# Substitutions in a nanobody against a Xanthomonadales polyketide cyclase

The target was a polyketide cyclase from Xanthomonadales.

Target sequence: MASKADIATEFLSLCASGKVREAYDRHVAENFRHHNAYFPGDRDALLTAMEQSAQSEPNKSFTVRQTIESADRVAVMSHLRRAQVDLEYAVVHILRFEQGRIVEMWDVAQEIPRDSPNQLGMF

Starting nanobody sequence: QWQLVESGGGLVQAGGSLRLSCTASGFTVSRVDNGWYRQTAGNEREWVAFIKKNGGTRYADSVKGRFTISRDNAKNTVYLQMNSLKPEDTAVYYCAAEITIYAYTSWGQGTPVTVSS

Predicted complex (target, then binder):
């Protein structure tokens, strides 16, 4: 059986590759809410925002680097690369599940500087 | 509540110049990354220029050396100075604020630019 971490990874990867509506249809509940500060918290607002982003910038690279699963949720830490504009981010998503579907999501990100004093990197 | 309003477009002859403005309300332009995009009928939006919150800039190859993106934090406004304009630069220009990690983009309504030969 697919774990919550496997489902979370698939959802985010589908979204990043531009298959946003497929990702939502497959994995996201109708009562989904999200906590991205820049959009209304309903399912359709974030779905639409993610589709528009995929259309305007289709060649982003998104790589899951670690997951932490506990009880009803998964934290996913990922490397996002936007090569077109030369930006990279460390991104954390937290996804909460009910009955095998994503019902709630949080996200935060930090831009990865080119000349960090920390030689261990972000991952 | 978060709004971007573009202005400054119009008709200009090839070789001329225009300055586009993008004024933000509901957020501070210096706390996000900002960009300019353009679109011709029947095509996807094309990235033109980008300014990071720390001030670094990037440009599409097609406009490098001719266009300059800048920001006036006191006016909460992002600019695109377009010099040496070509008919190929004819498009509707959109200002964008990069406000989330998936490049979730807040858009203005666009300002049309026509470059006549």

All structures and outcomes here were computed, not measured, with each effect drawn from a comparison of predicted interfaces.

## Lys52→Phe and Tyr102→Arg

For Lys52→Phe in the binder's CDR2 loop and Tyr102→Arg in its CDR3 loop, predicted binding was lower. The pair moved a positive charge from one loop to the other. Neither this candidate nor its parent, the starting design, could be placed reliably on the target, so contacts offered no explanation. The parent was kept.

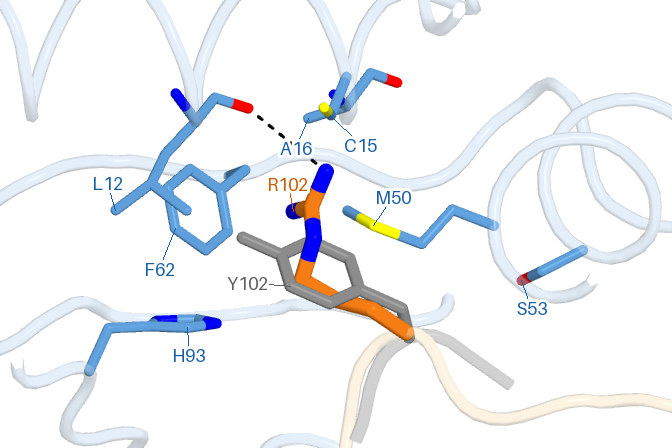
Binder Tyr102→Arg, with the old side chain in gray, the new one in orange, and target residues including Met50, Phe62 and His93 in blue. In every panel, a dashed line is a polar contact in that particular model; the text goes by what most predictions agree on, which may be fewer bonds.

## Val32→Phe and Arg58→Val

With Val32→Phe in CDR1 and Arg58→Val in CDR2 introduced, predicted affinity held about steady. One position gained an aromatic ring and the other lost a long, charged side chain. The binding mode remained uncertain, and neither substitution was retained.

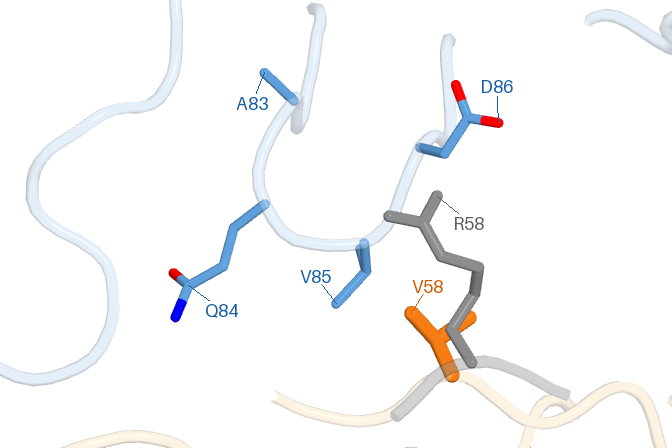
Binder Arg58→Val with target Ala83, Gln84, Val85 and Asp86.

## Ile99→Arg, Ile101→Met and Tyr104→Arg

The candidate carrying Ile99→Arg, Ile101→Met and Tyr104→Arg was compared with the parent, and its modelled binding was judged equivalent. Adding positive charges and a flexible methionine to CDR3 produced no dependable interface, and the parent stood.

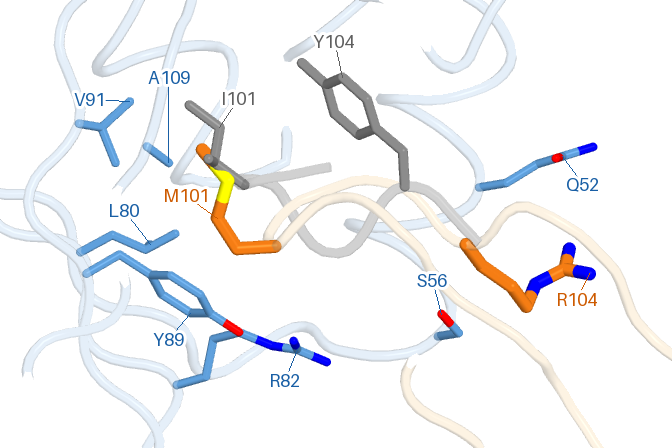
Binder Ile101→Met and Tyr104→Arg with target residues including Gln52, Arg82 and Tyr89.

## Phe50→Pro and Tyr102→Arg

Together, Phe50→Pro in CDR2 and Tyr102→Arg in CDR3 weakened the predicted interaction and were dropped. Proline lacks a backbone amide hydrogen and generally suits strands poorly, but without a trustworthy complex the loss could not be traced to either substitution.

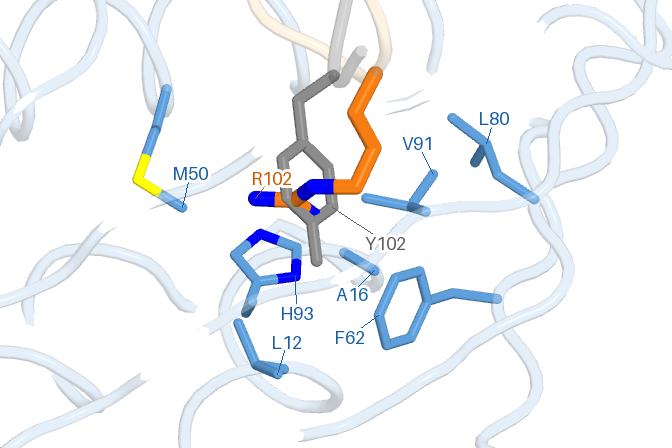
Binder Tyr102→Arg with target residues including Phe62, Leu80 and Val91.

## Phe50→Leu, Arg58→Tyr and Tyr104→Leu

The binder received Phe50→Leu and Arg58→Tyr in CDR2 and Tyr104→Leu in CDR3. The computed outcome for binding was a decline. Leucine replaced two aromatic residues while a ring replaced a charge, with unresolved effects on contacts. The parent was unchanged.

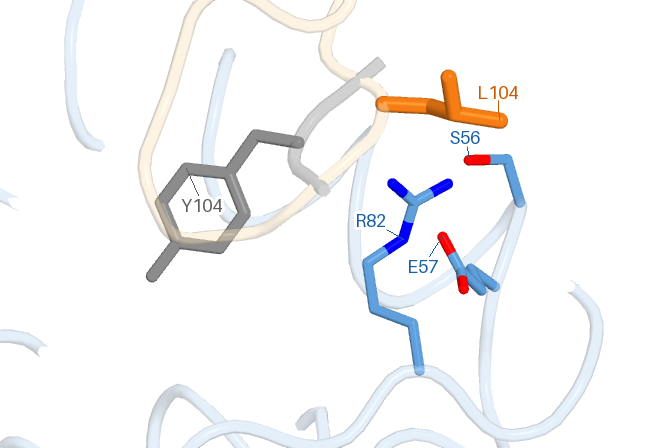
Binder Tyr104→Leu with target Ser56, Glu57 and Arg82, the old binder laid onto the new pose.

## Phe50→Tyr and Tyr102→Phe

Within the binder, Phe50→Tyr and Tyr102→Phe did not appreciably alter predicted affinity. These conservative substitutions added a hydroxyl to CDR2 and removed one from CDR3, preserving both rings. Placement on the target stayed doubtful, and neither was adopted.

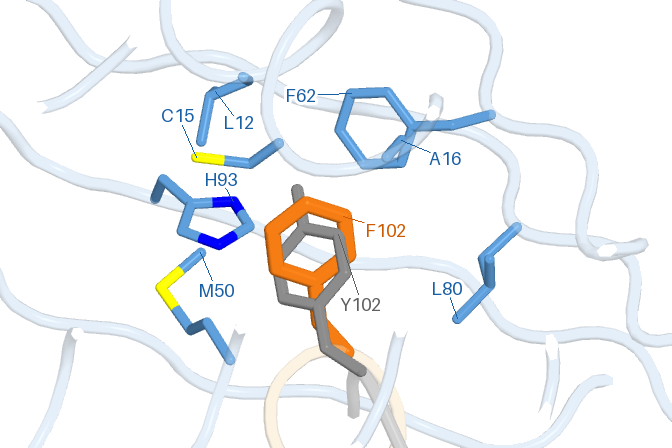
Binder Tyr102→Phe with target residues including Leu12, Met50 and Phe62.

## Arg58→Tyr and Tyr102→Phe

For Arg58→Tyr with Tyr102→Phe, modelled binding was lower, and the parent stayed. No reliable contacts were available. Tyrosine at binder position 58 had now appeared in two losing candidates, whereas Phe102 had also appeared in a neutral one, which cast tentative suspicion on the CDR2 substitution.

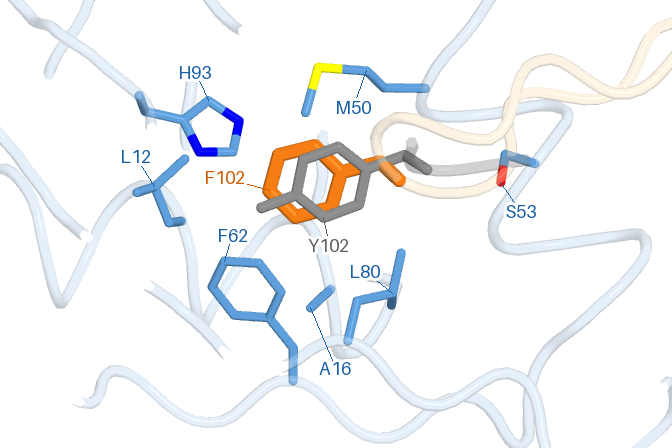
Binder Tyr102→Phe with target residues including Ser53, Leu80 and His93.

## Lys53→Asp and Tyr102→Arg

With Lys53→Asp and Tyr102→Arg introduced, expected affinity fell, and both were discarded. The first reversed a CDR2 charge. All three candidates containing Arg102 had fared worse, suggesting that arginine suited this CDR3 position poorly, although it was never tested alone or seen in a well-defined complex.

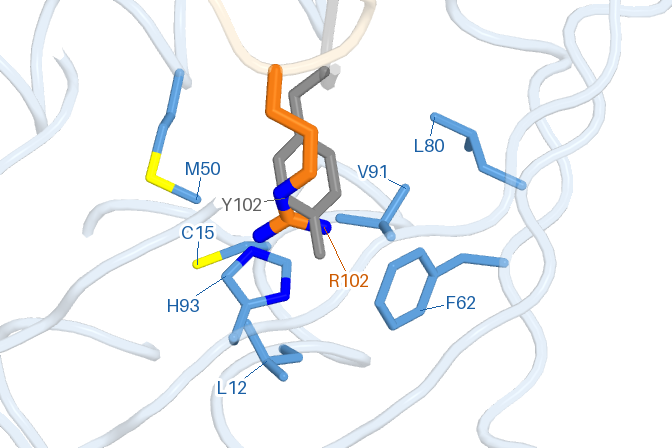
Binder Tyr102→Arg with target residues including Cys15, Met50 and Val91.

## Tyr102→Val and Ala103→Gly

The Tyr102→Val and Ala103→Gly candidate was set against the parent, and its predicted binding was comparable. Trimming these neighbouring CDR3 side chains neither imposed an evident cost nor settled the binder's orientation. The pair was not carried forward.

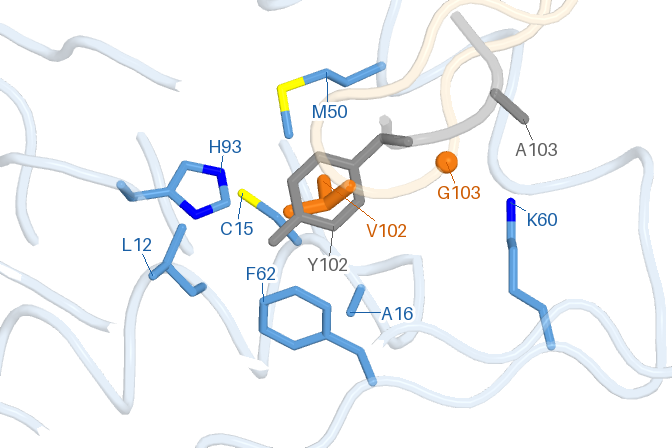
Binder Tyr102→Val and Ala103→Gly with target residues including Met50, Lys60 and Phe62.

## Phe50→Met and Tyr104→Phe

Phe50→Met in CDR2 and Tyr104→Phe in CDR3 left the modelled interaction essentially alone. Both preserved hydrophobic bulk, but what that bulk touched was unclear before and after. The parent was retained.

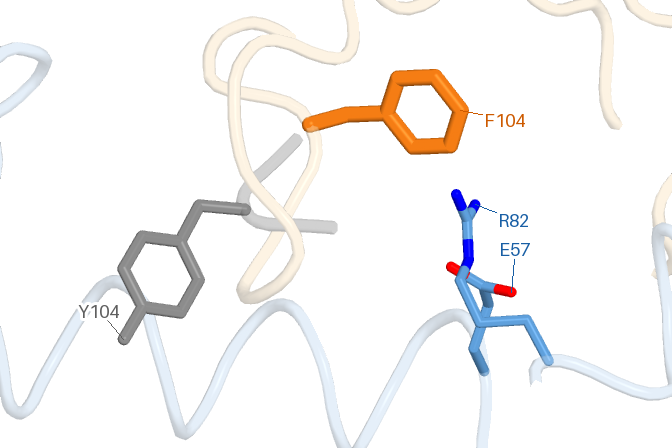
Binder Tyr104→Phe with target Glu57 and Arg82, the old binder superimposed on the new pose.

## Ile99→Ala and Tyr102→Phe

CDR3 received Ile99→Ala and Tyr102→Phe, and the outcome was no real change in predicted binding. The branched side chain of Ile99 thus seemed to contribute little in this poorly defined complex. Neither substitution was kept.

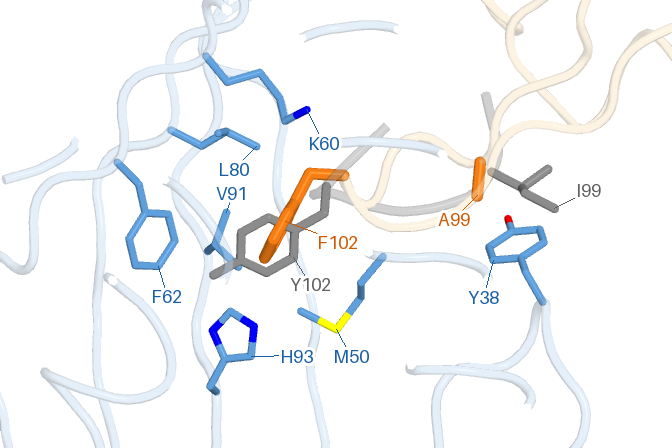
Binder Ile99→Ala and Tyr102→Phe with target residues including Tyr38, Phe62 and Leu80.

## Arg58→His and Tyr104→Arg

Within the binder, Arg58→His and Tyr104→Arg made little difference to computed affinity. In effect, an arginine moved from CDR2 to CDR3. No convincing binding mode emerged, and the starting design remained the parent.

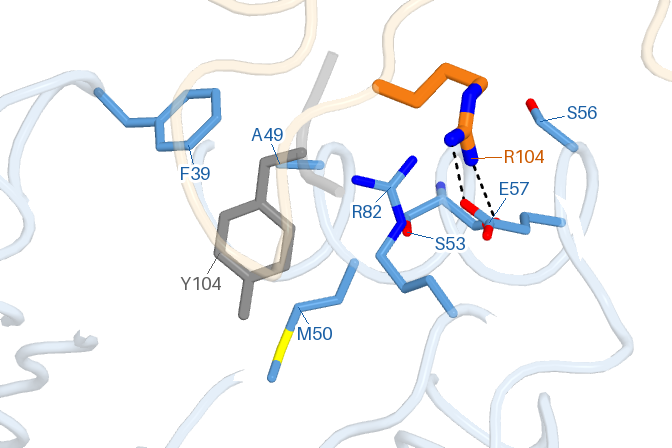
Binder Tyr104→Arg with target residues including Phe39, Glu57 and Arg82.

## Arg58→Glu, Tyr102→His and Tyr104→Glu

For Arg58→Glu, Tyr102→His and Tyr104→Glu, predicted binding was lower, and the candidate was set aside. The loops became more acidic and CDR3 lost both tyrosines. With the geometry uncertain, the effects of charge and lost aromatic surface could not be separated.

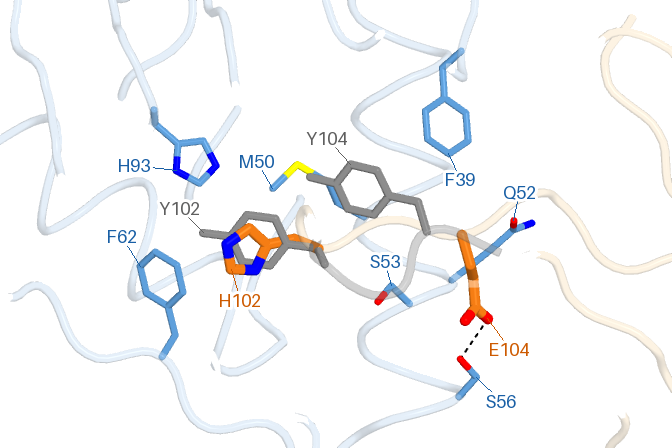
Binder Tyr102→His and Tyr104→Glu with target residues including Phe39, Gln52 and His93.

## Ile99→Met and Ile101→Pro

With Ile99→Met and Ile101→Pro introduced into CDR3, predicted affinity rose. Unlike its parent, this candidate took up a well-defined position. Binder Met99 rested against target Tyr38, while binder Pro101 nestled among target Leu80, Tyr89 and Ala109.

Proline restricts the backbone and presents a compact nonpolar ring, so it may have shaped the loop while fitting this hydrophobic patch on the target's strands. Its share could not be separated from that of methionine. The candidate became the parent.

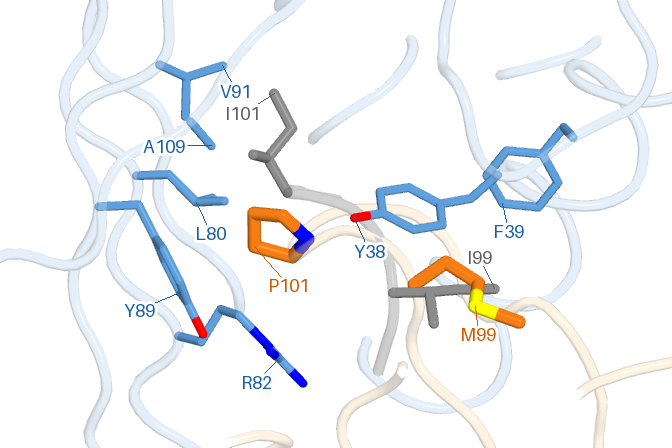
Binder Ile99→Met and Ile101→Pro with target residues including Tyr38, Leu80, Tyr89 and Ala109.

## Lys52→Leu and Lys53→Thr

The candidate with Lys52→Leu and Lys53→Thr in CDR2 was compared with the new parent, and its modelled binding was judged worse. Binder Lys52 had formed a salt bridge with target Glu111, whereas leucine lay against target Leu87. Position 53 made no lasting contact in either form. The nonpolar contact probably failed to repay the lost charge pairing, and both lysines were kept.

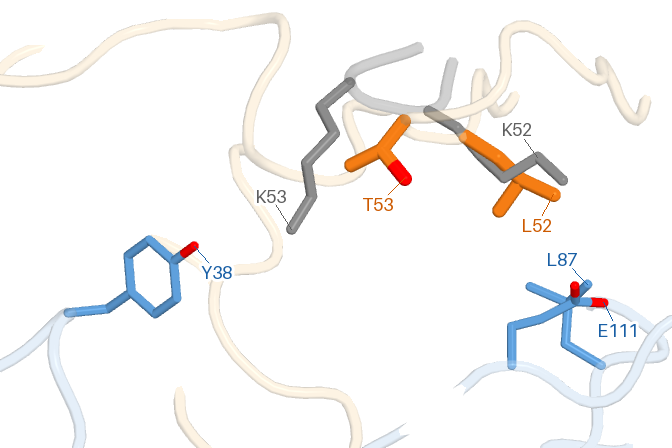
Binder Lys52→Leu and Lys53→Thr with target Tyr38, Leu87 and Glu111.

## Arg31→Trp and Met99→Ile

Arg31→Trp in CDR1 and Met99→Ile in CDR3 together weakened the predicted interaction. Binder Arg31 had grazed target Tyr38, while tryptophan found no stable partner. The restored Ile99 touched target Tyr38, as methionine had, and also reached Phe39. These contacts did not clearly explain the decline. The parent stood.

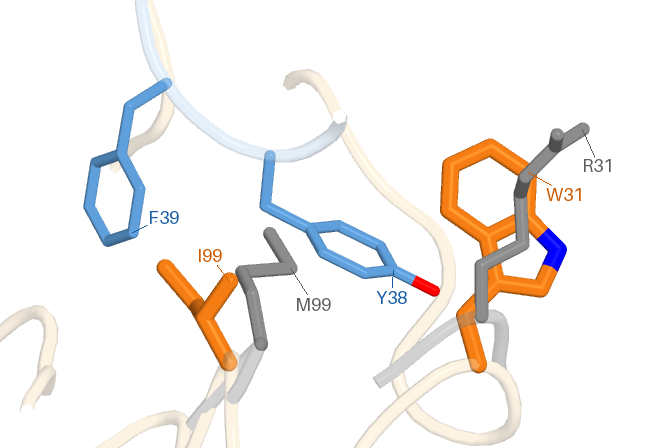
Binder Arg31→Trp and Met99→Ile with target Tyr38 and Phe39.

## Pro101→Phe, Ala103→Trp and Tyr104→Leu

CDR3 received Pro101→Phe, Ala103→Trp and Tyr104→Leu. The outcome was a decline in predicted binding, and the binder could no longer be placed with confidence.

In the parent, Pro101 had occupied its hydrophobic patch and Ala103 had fitted against target Phe39, Ala49 and Met50. Binder Tyr104 had leaned on target Ser53 and hydrogen-bonded to Glu57 and Arg82. A loosened backbone, crowding by tryptophan or leucine's lack of a hydroxyl could each have contributed. None was retained.

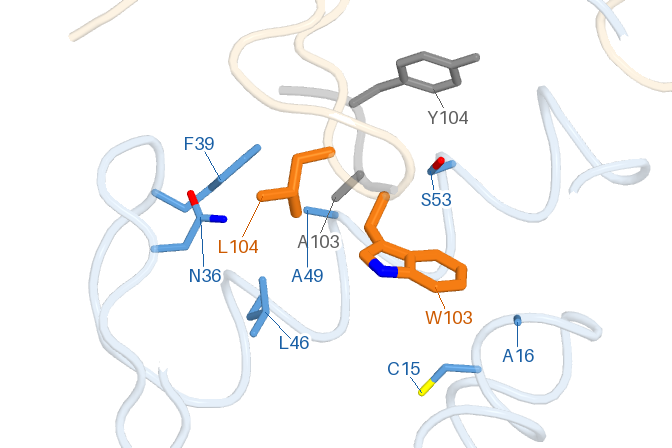
Binder Ala103→Trp and Tyr104→Leu with target residues including Phe39, Ala49 and Ser53.

## Asp33→His, Met99→Lys and Thr105→Tyr

Within the binder, Asp33→His in CDR1 with Met99→Lys and Thr105→Tyr in CDR3 greatly increased predicted affinity. Asp33 had lacked a consistent partner, whereas histidine lay against target Leu87 and hydrogen-bonded to Glu111, a carboxylate that aspartate would tend to repel. Binder Thr105 had touched target Phe39, while tyrosine met Ser56 and hydrogen-bonded to Glu57 and Arg82, as suits a hydroxyl able to both donate and accept. Binder Lys99 only brushed target Tyr38, giving up methionine's packing.

Elsewhere, binder Tyr37 gained a hydrogen bond to the backbone of target Ser56, and binder Lys52 gained packing and a salt bridge with target Asp86. Binder Trp2 left target Tyr38. Close approaches of like charges disappeared between binder Arg58 and target Arg114, and between binder Glu98 and target Glu57.

Such widespread differences suggested that the binder had reseated itself, and no single substitution could take the credit. All three passed into the new parent.

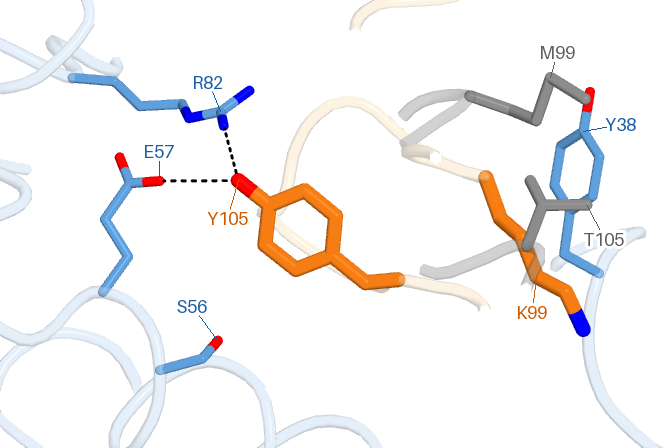
Binder Thr105→Tyr and Met99→Lys with target Tyr38, Ser56, Glu57 and Arg82, the old binder laid onto the new pose.

## Asn34→Met and Ala103→Gly

For Asn34→Met in CDR1 and Ala103→Gly in CDR3, predicted binding was higher. Binder Ala103 had by now rested on target Glu57, and glycine instead made a backbone hydrogen bond to target Ser56. Neighbouring binder Tyr102 gained a backbone hydrogen bond to target Lys60 and lost its packing against Asp107.

Glycine's flexibility may have let the loop present its backbone more favorably. It had brought no gain alongside Tyr102→Val in the starting design, so any benefit probably depended on context. Position 34 had no persistent target contact before or after, though an indirect effect remained possible. Both substitutions were kept.

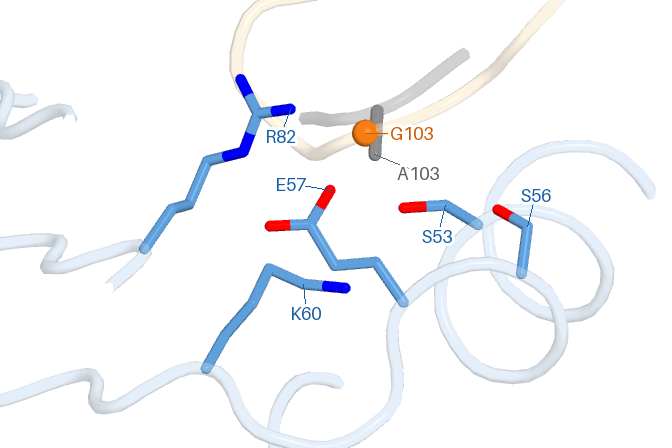
Binder Ala103→Gly with target Ser53, Ser56, Glu57, Lys60 and Arg82.

## The resulting design

This last candidate was the best overall, with a confidently modelled interface and far better predicted binding than the start. It carried Asp33→His, Asn34→Met, Ile99→Lys, Ile101→Pro, Ala103→Gly and Thr105→Tyr.

Final sequence: QWQLVESGGGLVQAGGSLRLSCTASGFTVSRVHMGWYRQTAGNEREWVAFIKKNGGTRYADSVKGRFTISRDNAKNTVYLQMNSLKPEDTAVYYCAAEKTPYGYYSWGQGTPVTVSS

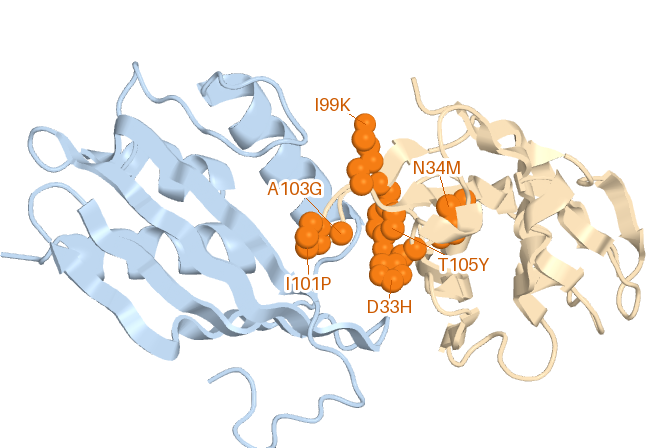
The whole final complex, with the target in pale blue, the binder in pale orange and side chains that differ from the start as orange spheres.

## What the target wanted from a binder

The predictions favored a CDR3 that combined compact residues with tyrosines. Binder Pro101 supplied a nonpolar ring against target Tyr89 and Ala109, and the backbone from Pro101 to Gly103 hydrogen-bonded to target Arg82, Ser53, Lys60 and Ser56. Each tyrosine offered both packing and hydrogen bonding: Tyr102 with target Leu80, Val91 and Asp107, Tyr104 with target Phe39, Ala49 and Gln52, and Tyr105 with target Ser56, Glu57 and Arg82. Binder Thr100 lay against target Tyr38 and Phe39, and binder Glu98 paired with target Arg82.

Outside CDR3, the models favored hydrogen-bonding or positive partners for the target's acids, with binder His33 and Lys53 at Glu111 and binder Lys52 at Asp86, although Lys52 also sat near the like charge of target Arg114. The binder's aromatic Trp47 and Phe50, together with Arg58, covered the target stretch from Ala83 to Leu87, and its framework Tyr37 bonded to the backbone of target Ser56.

The predictions disfavored candidates with arginine at binder position 102, tyrosine at 58, or replacements for the CDR2 lysines, as well as one with acids at 58 and 104 and one with bulky aromatics at 101 and 103. Because substitutions always came in groups, these preferences applied more securely to the combinations than to any single residue.